# Side Chains at the Interface of a DUF1349 Protein

The target is a DUF1349 domain-containing protein from Pseudomonadota.

Target sequence: MPTEFDLSSLTINGGANGSAQISDSRIELSAGPDTDWFHHPAEEFRKANVISVARTIEIPAFSVIARVSVGFKSSYDAGAIFLKCDDENWAKIAFELSGAGKPTIVSVVTRGISDDSDGPVWLGESVWLRLSCDGETIAFHFSEDGKFWNFQRWFSLPGLAKRPLTIGFGAQSPTGDGCVASFEGIELRPGQITNLRDGS

Starting binder sequence: KILSSNPDADLTPEDRETLTPEELERRRKAKRQILAIFKKMPSNKQYKFYDAARAAKGQGKSYEQILEIAKAIAAQ

Computed backbone of the complex, before any changes:
Amino acid sequence: MPTEFDLSSLTINGGANGSAQISDSRIELSAGPDTDWFHHPAEEFRKANVISVARTIEIPAFSVIARVSVGFKSSYDAGAIFLKCDDENWAKIAFELSGAGKPTIVSVVTRGISDDSDGPVWLGESVWLRLSCDGETIAFHFSEDGKFWNFQRWFSLPGLAKRPLTIGFGAQSPTGDGCVASFEGIELRPGQITNLRDGS
Amino acid sequence: KILSSNPDADLTPEDRETLTPEELERRRKAKRQILAIFKKMPSNKQYKFYDAARAAKGQGKSYEQILEIAKAIAAQ
Repeated sequence: MPTEFDLSSLTINGGANGSAQISDSRIELSAGPDTDWFHHPAEEFRKANVISVARTIEIPAFSVIARVSVGFKSSYDAGAIFLKCDDENWAKIAFELSGAGKPTIVSVVTRGISDDSDGPVWLGESVWLRLSCDGETIAFHFSEDGKFWNFQRWFSLPGLAKRPLTIGFGAQSPTGDGCVASFEGIELRPGQITNLRDGS
Repeated sequence: KILSSNPDADLTPEDRETLTPEELERRRKAKRQILAIFKKMPSNKQYKFYDAARAAKGQGKSYEQILEIAKAIAAQ
């Protein structure tokens, strides 16, 4: 049985670099210019100045789900679901305008440095994204309808077994003048996904 | 490593054998200045600079030449 995400418990971070509008069922993040979250894989070049809303989570297994849409204007504008163990260990799945100018499902896994991966091009106006944790691993999925879940990525992070963890939503406009990301149909489901690869 | 607080982080064994002390110091000075300019750039210029700098390094450009790229982009 899905549980609604209590949005009133979310804390806004990065408000100098964007804004957040939170209602009973919807999050709207306005990313400011020059905002990004990544740790360059080879250089001393990091950004962590994005607008985000987040909470802590104590349960060992869960899924965070949202239907994400982004008013894309410039390359790398994005809206994302994220999990953070600490400042050095975090991951996000995003709906992002790629450097090739195509809306794309992108993921980033950071263990000190970021491991970026472009997934499929996504031509719909919105996409369902899911971030799942089974207590020891993290999986990313995406969906057209929020019912059939396409597997994208499976990994872990140092510190993932500890509690509390941080989960949330973020938006960025790394090369542009800002963008708006919207998150709807937001759910927090306790428990693990039994089969990561069969659409469930 | 173009953007390192240790300007010697990317010296190769060949560099250590062939660069004079004067060349090493000019290289170090250029790299320190690049990093200082880079840290003050807005993100869009930082991405633009890194792309140009990576290409220039692949073409064999010196860090003094890459410093001039940093100055030009910062001034845009």

Every structure here is a computer model, and every verdict on binding is a prediction scored from such models, not a laboratory measurement.

## Where loop and helices meet Asp34, Glu44 and Phe45

State how the Q46E mutation alters the predicted interaction between binder and target. Binder Gln46, on the third helix, packs against the target's Phe45.

The predicted interaction is essentially unaltered, so the starting design stays the best design so far. Glu46 still packs on Phe45 and adds a salt bridge with target Lys47, as opposite charges allow. Elsewhere, though, binder Ser4 loses its hydrogen bond to Glu44 and binder Ser43 loses contacts with Asp34, which may cancel the gain.

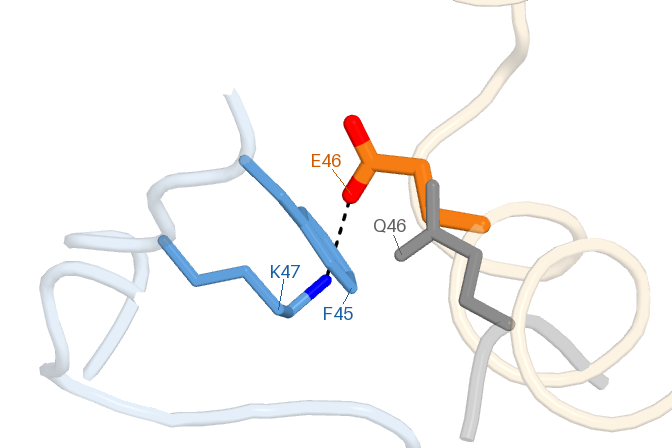
Close-up of Q46E with the old side chain in gray, the new one in orange and target residues Phe45 and Lys47 in blue. Dashes in these pictures mark polar contacts in a single prediction; some don't hold up in repeat predictions, and the text doesn't count them.

The next step pairs S5V with N44M. Binder Ser5, in the N-terminal loop, hydrogen-bonds to target Glu44 through both backbone and side chain; binder Asn44, on the third helix, packs on target Thr175. Together, these mutations would impair recognition of the target. True?

True: recognition is predicted to be impaired, and neither mutation is kept. The model offers no reliable placement for the new side chains. Valine cannot replace serine's side-chain hydrogen bond, which may contribute, but the pair leaves the blame undivided.

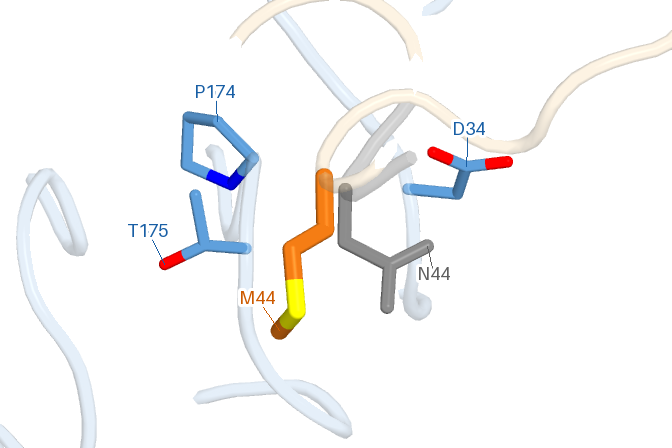
Close-up of N44M, with target residues Asp34, Pro174 and Thr175.

Is binding impaired by F38V and S43Q together? Binder Phe38, on the second helix, packs on target Phe45. Binder Ser43 packs on Asp34 and hydrogen-bonds to that residue's backbone and to Lys47.

Yes, binding is predicted to be badly impaired, and the pair is dropped. No trustworthy new contacts can be read. Valine offers less surface than phenylalanine to an aromatic neighbor, a possible factor, but the separate effect of glutamine is unknown.

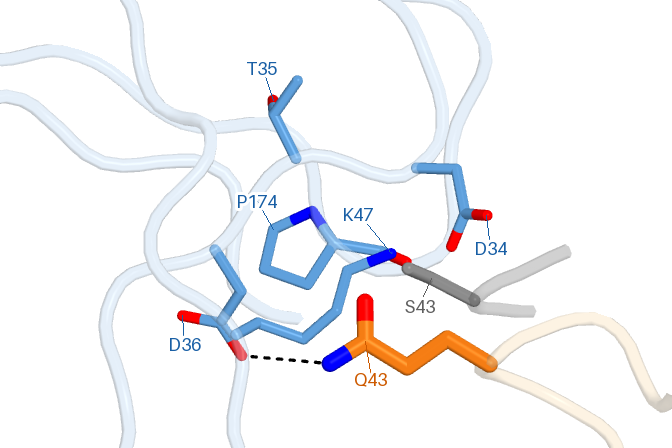
Close-up of S43Q, with target residues Asp34, Thr35, Asp36, Lys47 and Pro174.

State how S43Y, made alone, alters the predicted interaction. It replaces the same serine, with its contacts to the target's Asp34 and Lys47.

The interaction is predicted to be diminished, so Ser43 remains. The new side chain has no dependable modelled position. Tyrosine is far bulkier than serine, and this polar spot may not accommodate it.

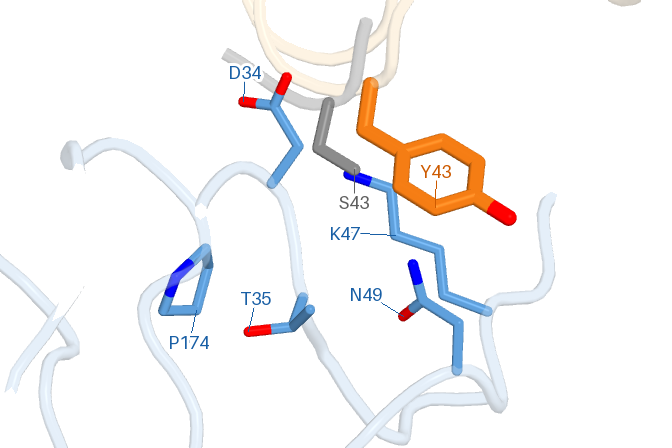
Close-up of S43Y, with target residues Asp34, Thr35, Lys47, Asn49 and Pro174.

## The loop along Glu43 and Glu44

Binder Leu3 sits in the N-terminal loop. Its backbone hydrogen-bonds to target Glu43 and to the backbone of Glu44, while the residue packs on Glu43 and Phe45. L3N would impair recognition of the target. True?

True, and the predicted loss is large; Leu3 stays. The model does not settle on an interface from which to read new contacts. Asparagine is polar where leucine is greasy, so a poorer match to Phe45 is a plausible reason.

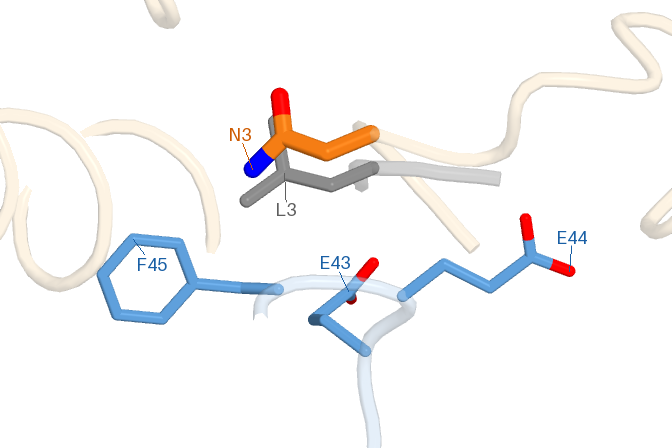
Close-up of L3N, with target residues Glu43, Glu44 and Phe45.

## The start of helix 3, beside Asp34

Is binding impaired by P42M combined with S43I? Binder Pro42, in the loop just before the third helix, makes only marginal contact with target Asp34. Ser43 still bonds to Asp34 and Lys47.

Yes, binding is predicted to be far weaker, and both mutations are discarded. The modelled pose is too uncertain to show what replaces the old contacts. Isoleucine's side chain cannot hydrogen-bond as serine's does, which may matter, though the part played by methionine cannot be separated.

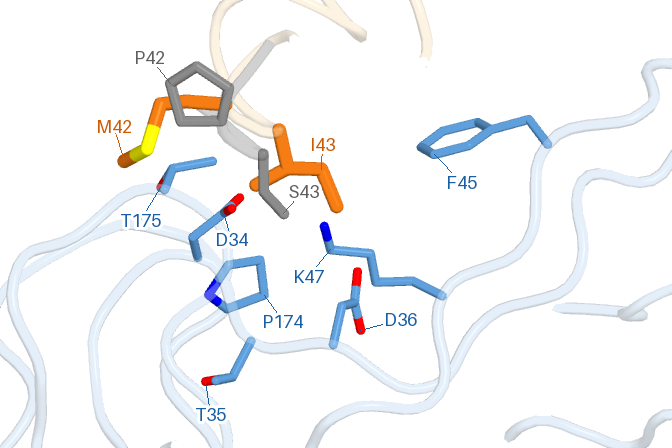
Close-up of S43I and P42M, with target residues Asp34, Thr35, Asp36, Phe45, Lys47, Pro174 and Thr175.

## From the loop to His40

State how I2Y and L3S together alter the predicted interaction. Binder Ile2 gives target Glu43 a backbone hydrogen bond; Leu3 adds its backbone bonds to Glu43 and Glu44 and its packing on Glu43 and Phe45.

The interaction is predicted to be greatly diminished, and the best design so far is unchanged. No new contact can be trusted. Serine lacks leucine's greasy surface, a likely handicap beside Phe45, but the effect of tyrosine at position 2 remains tangled with it.

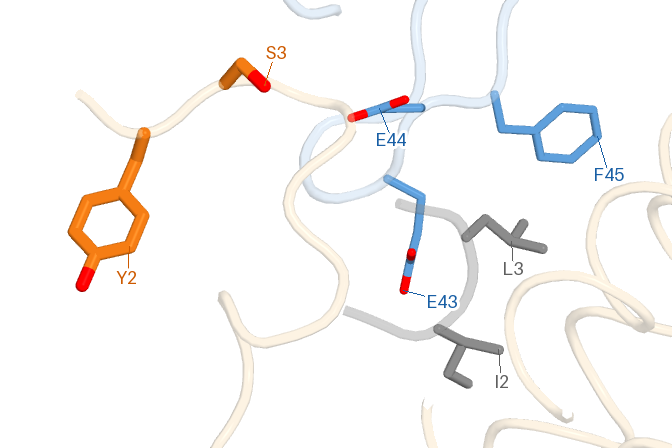
Close-up of L3S and I2Y, laid onto the earlier design's pose, with target residues Glu43, Glu44 and Phe45.

L3I now comes with Y50M. Leu3 has the contacts just described; binder Tyr50, on the third helix, packs on target His40 and Glu43 and hydrogen-bonds to Glu43. Together, these mutations would impair recognition of the target. True?

Not true; recognition is predicted to improve greatly, and the best design so far now carries Ile3 and Met50. Ile3 keeps its backbone bonds to Glu43 and Glu44 but no longer packs on Phe45. Met50 gives up the hydrogen bond to Glu43 yet packs on His40, Glu43 and Phe45. Its greasy side chain may suit Phe45, but the two mutations cannot be credited separately.

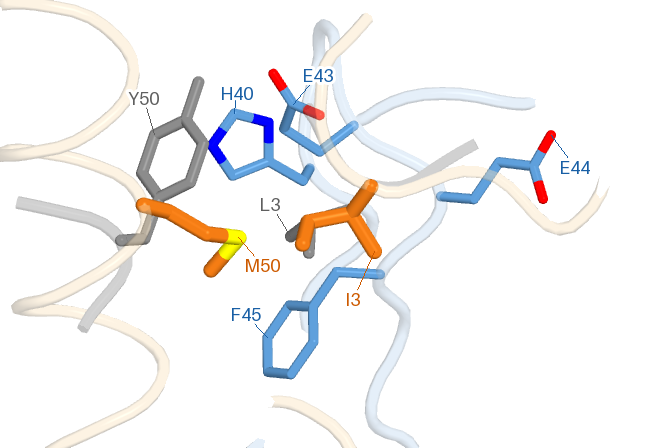
Close-up of L3I and Y50M, with target residues His40, Glu43, Glu44 and Phe45.

Is binding impaired by I2Q and M50N together? Ile2 still offers its backbone to target Glu43, and Met50 packs on His40, Glu43 and Phe45.

Yes, severely, according to the prediction, so Ile2 and Met50 stay. The new side chains have no reliable pose. Asparagine is smaller and more polar than methionine, which could weaken packing on Phe45, but this pair does not show how much each mutation costs.

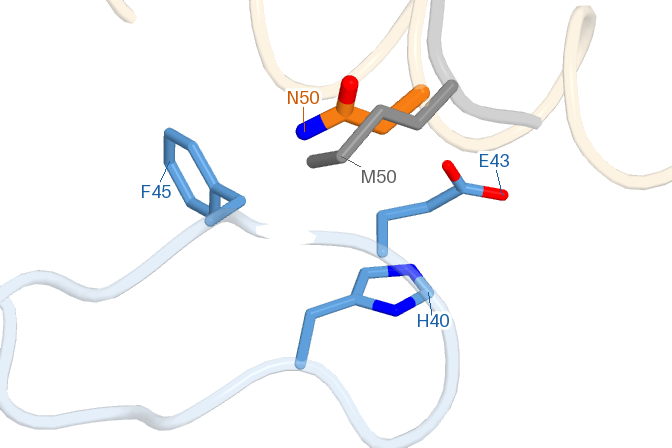
Close-up of M50N, laid onto the earlier design's pose, with target residues His40, Glu43 and Phe45.

## Asp36 and the loop from Pro174 to Asp177

State how Y47R with M50L alters the predicted interaction. Binder Tyr47, on the third helix, hydrogen-bonds to target Asp36 and packs on Phe45, Pro174 and Thr175. Met50 keeps its three packing partners.

The interaction is predicted to be greatly diminished, and neither mutation is kept. Arg47 forms a salt bridge with Asp36 and packs on Phe38, Phe45 and Tyr76 of the target, while Leu50 keeps all of Met50's contacts. The new charge pair evidently does not compensate. Losing tyrosine's packing on Pro174 and Thr175 may hurt, as may several lost hydrogen bonds from the binder's loop to Glu44.

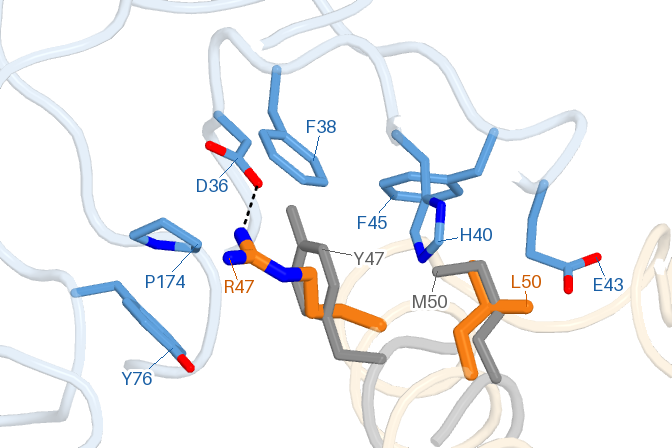
Close-up of Y47R and M50L, with target residues Asp36, Phe38, His40, Glu43, Phe45, Tyr76 and Pro174.

Binder Asn44 packs on target Thr175. N44R would impair recognition of the target. True?

Not true; recognition is predicted to improve plainly, and Arg44 joins the best design so far. It forms salt bridges with Asp34 and Asp177, hydrogen-bonds to the backbone of Gly176 and still packs on Thr175. A positive charge between two acidic residues is the likely advantage, even though Tyr47 loses its packing on Pro174 and Thr175.

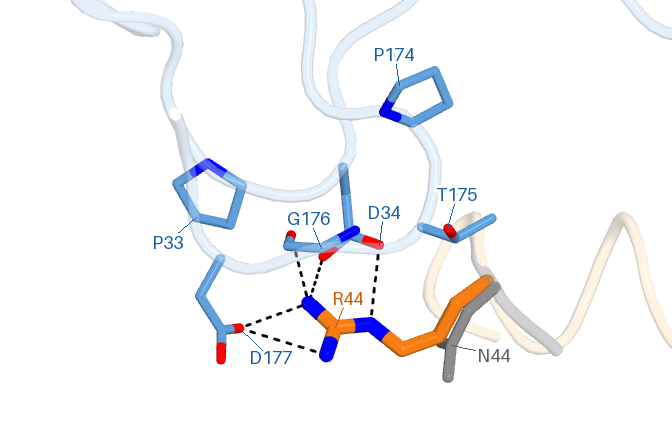
Close-up of N44R, with target residues Pro33, Asp34, Pro174, Thr175, Gly176 and Asp177.

Is binding impaired by Y47W? In this design, Tyr47 hydrogen-bonds to target Asp36 and packs on Phe38 and Phe45.

No, binding is predicted to be preserved, at about the same level, so Tyr47 stays. Trp47 keeps all those contacts and adds His40, while Met50 loses its own packing there. Both side chains are aromatic and can hydrogen-bond, which probably explains the near tie.

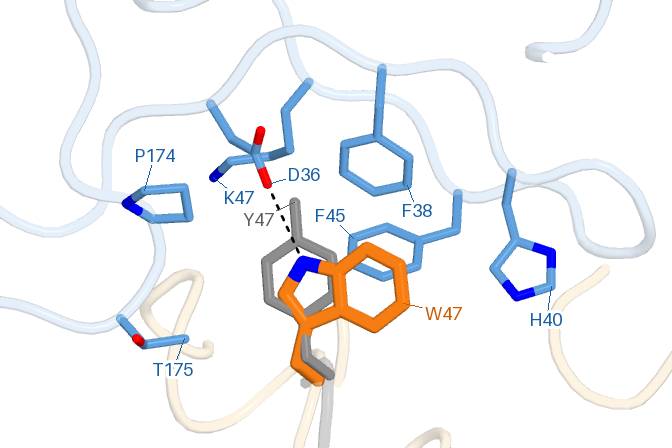
Close-up of Y47W, with target residues Asp36, Phe38, His40, Phe45, Lys47, Pro174 and Thr175.

## Asp34, Lys47 and the His40 side

State how S43T alters the predicted interaction. Binder Ser43 now packs on target Asp34 and hydrogen-bonds to Lys47.

The interaction is predicted to be practically unaltered, and Ser43 is retained. Thr43 keeps the bond to Lys47 and adds hydrogen bonds and packing around Asp34 and Lys47. Threonine shares serine's hydroxyl group, which fits the similar result, but the contacts do not explain why the additions bring no gain.

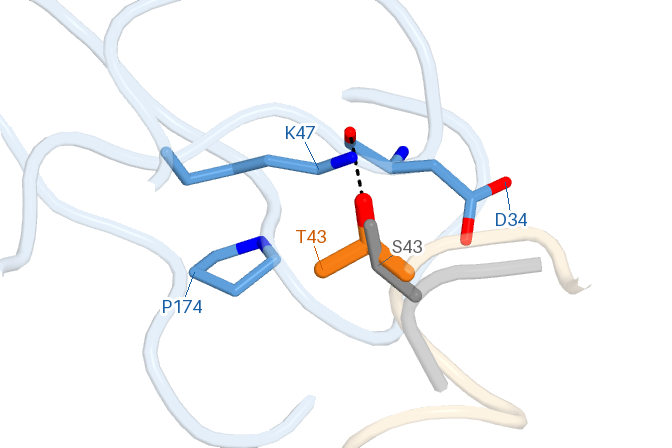
Close-up of S43T, with target residues Asp34, Lys47 and Pro174.

Met50 packs on the target's His40, Glu43 and Phe45. M50N, now on its own, would impair recognition of the target. True?

True, recognition is predicted to be impaired, and Met50 stays. Asn50 retains only marginal contact with those three residues. Its small, polar side chain probably offers too little greasy surface; new packing by binder Lys1 on Ala42 and Glu43 does not make up for it.

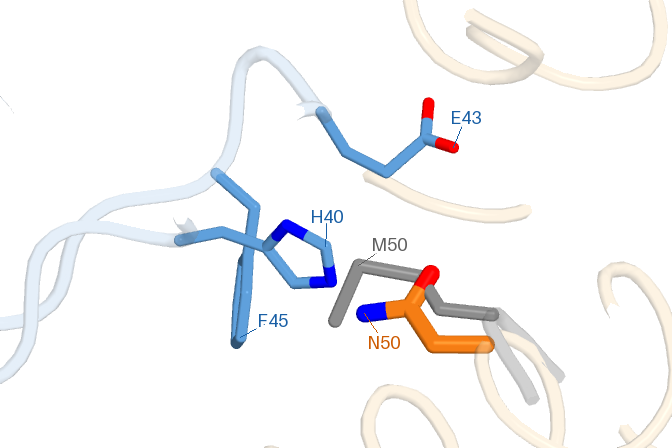
Close-up of M50N, with target residues His40, Glu43 and Phe45.

## Between Asp34, Asp36 and Pro174

Is binding impaired by S43N? Ser43 packs on target Asp34 and hydrogen-bonds to Lys47.

Not at all; binding is predicted to be plainly enhanced, and Asn43 enters the best design so far. Its side chain hydrogen-bonds to Asp36, Lys47 and the backbone of Pro174, while its own backbone bonds to Asp34. It also packs on Asp34, Asp36 and Phe45. A compact amide, able to both donate and accept hydrogen bonds, seems well suited to these mixed polar partners.

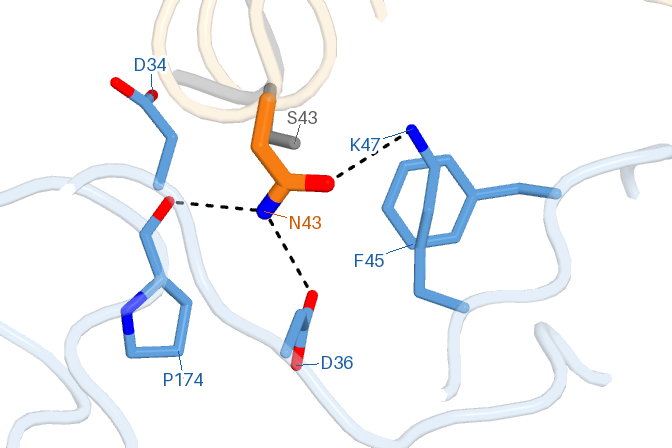
Close-up of S43N, with target residues Asp34, Asp36, Phe45, Lys47 and Pro174.

State how N43I alters the predicted interaction, given the contacts Asn43 has just made.

The interaction is predicted to be greatly diminished, so Asn43 stays. Ile43 keeps a backbone bond to Asp34 and packs on Asp34 and Lys47, but the side-chain hydrogen bonds to Asp36, Lys47 and Pro174 disappear. A purely greasy side chain cannot replace them, the probable cause of the loss.

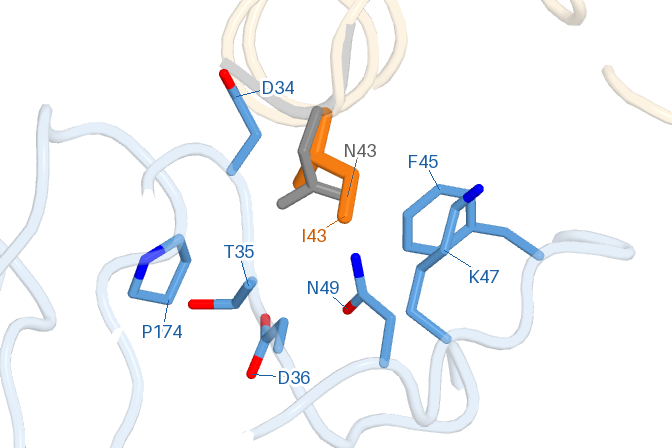
Close-up of N43I, with target residues Asp34, Thr35, Asp36, Phe45, Lys47, Asn49 and Pro174.

Tyr47 now hydrogen-bonds to target Asp36 and packs on Asp36, Phe45, Tyr76, Pro174 and Thr175. Y47E would impair recognition of the target. True?

True, and the predicted loss is large; Tyr47 is retained. Glu47 has only marginal contact with Tyr76 and Thr175. It lacks an aromatic ring and brings a negative charge near Asp36, both likely drawbacks.

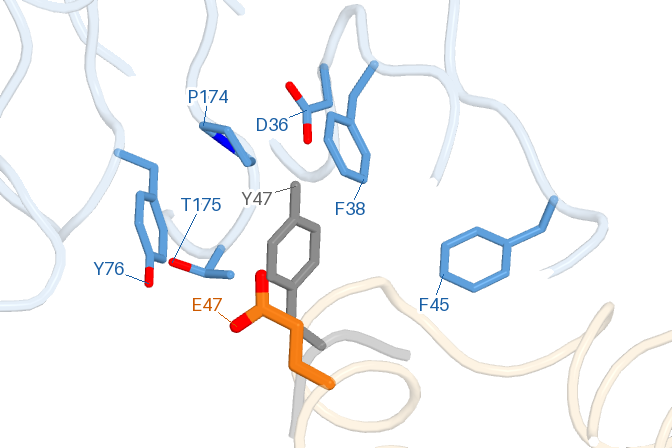
Close-up of Y47E, with target residues Asp36, Phe38, Phe45, Tyr76, Pro174 and Thr175.

## The finished interface and what the target wants

The overall best design carries L3I, S43N, N44R and Y50M, and its predicted binding is far stronger than the starting design's.

Final binder sequence: KIISSNPDADLTPEDRETLTPEELERRRKAKRQILAIFKKMPNRKQYKFMDAARAAKGQGKSYEQILEIAKAIAAQ

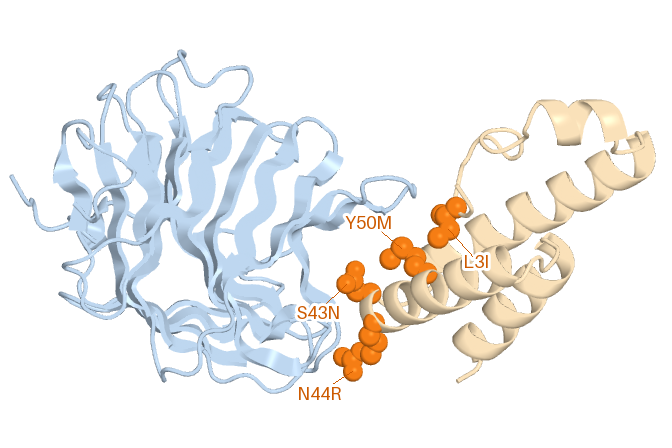
The whole final complex, with the target in pale blue, the binder in pale orange and the side chains that differ from the start as orange spheres.

The predictions favor a third helix with a distinct job at each contact position. Position 47 wants an aromatic side chain that can also hydrogen-bond: tyrosine and tryptophan are nearly equal, while glutamate fares far worse. Arginine does too, though only alongside M50L.

Position 43 wants a compact polar residue to meet the target's Asp34, Asp36 and Lys47. Asparagine leads, serine and threonine are level, and tyrosine and isoleucine are best avoided. Glutamine was tried only with F38V, so its own effect is open.

Position 44 favors arginine, beside Asp34 and Asp177. Position 46 tolerates either glutamine or glutamate near Phe45 and Lys47.

Position 50 favors methionine over asparagine against His40, Glu43 and Phe45. Its advantage over tyrosine is less certain, because that change came with L3I, and leucine remains unresolved.

In the N-terminal loop, position 3 calls for a greasy residue, leucine or isoleucine, and asparagine is costly there. Backbone hydrogen bonds from this loop to Glu43 and Glu44 recur in the final model and seem worth preserving. Changes at binder positions 2, 5, 38 and 42 were tried only in losing pairs, so keeping the original residues is the cautious choice, not a proven requirement.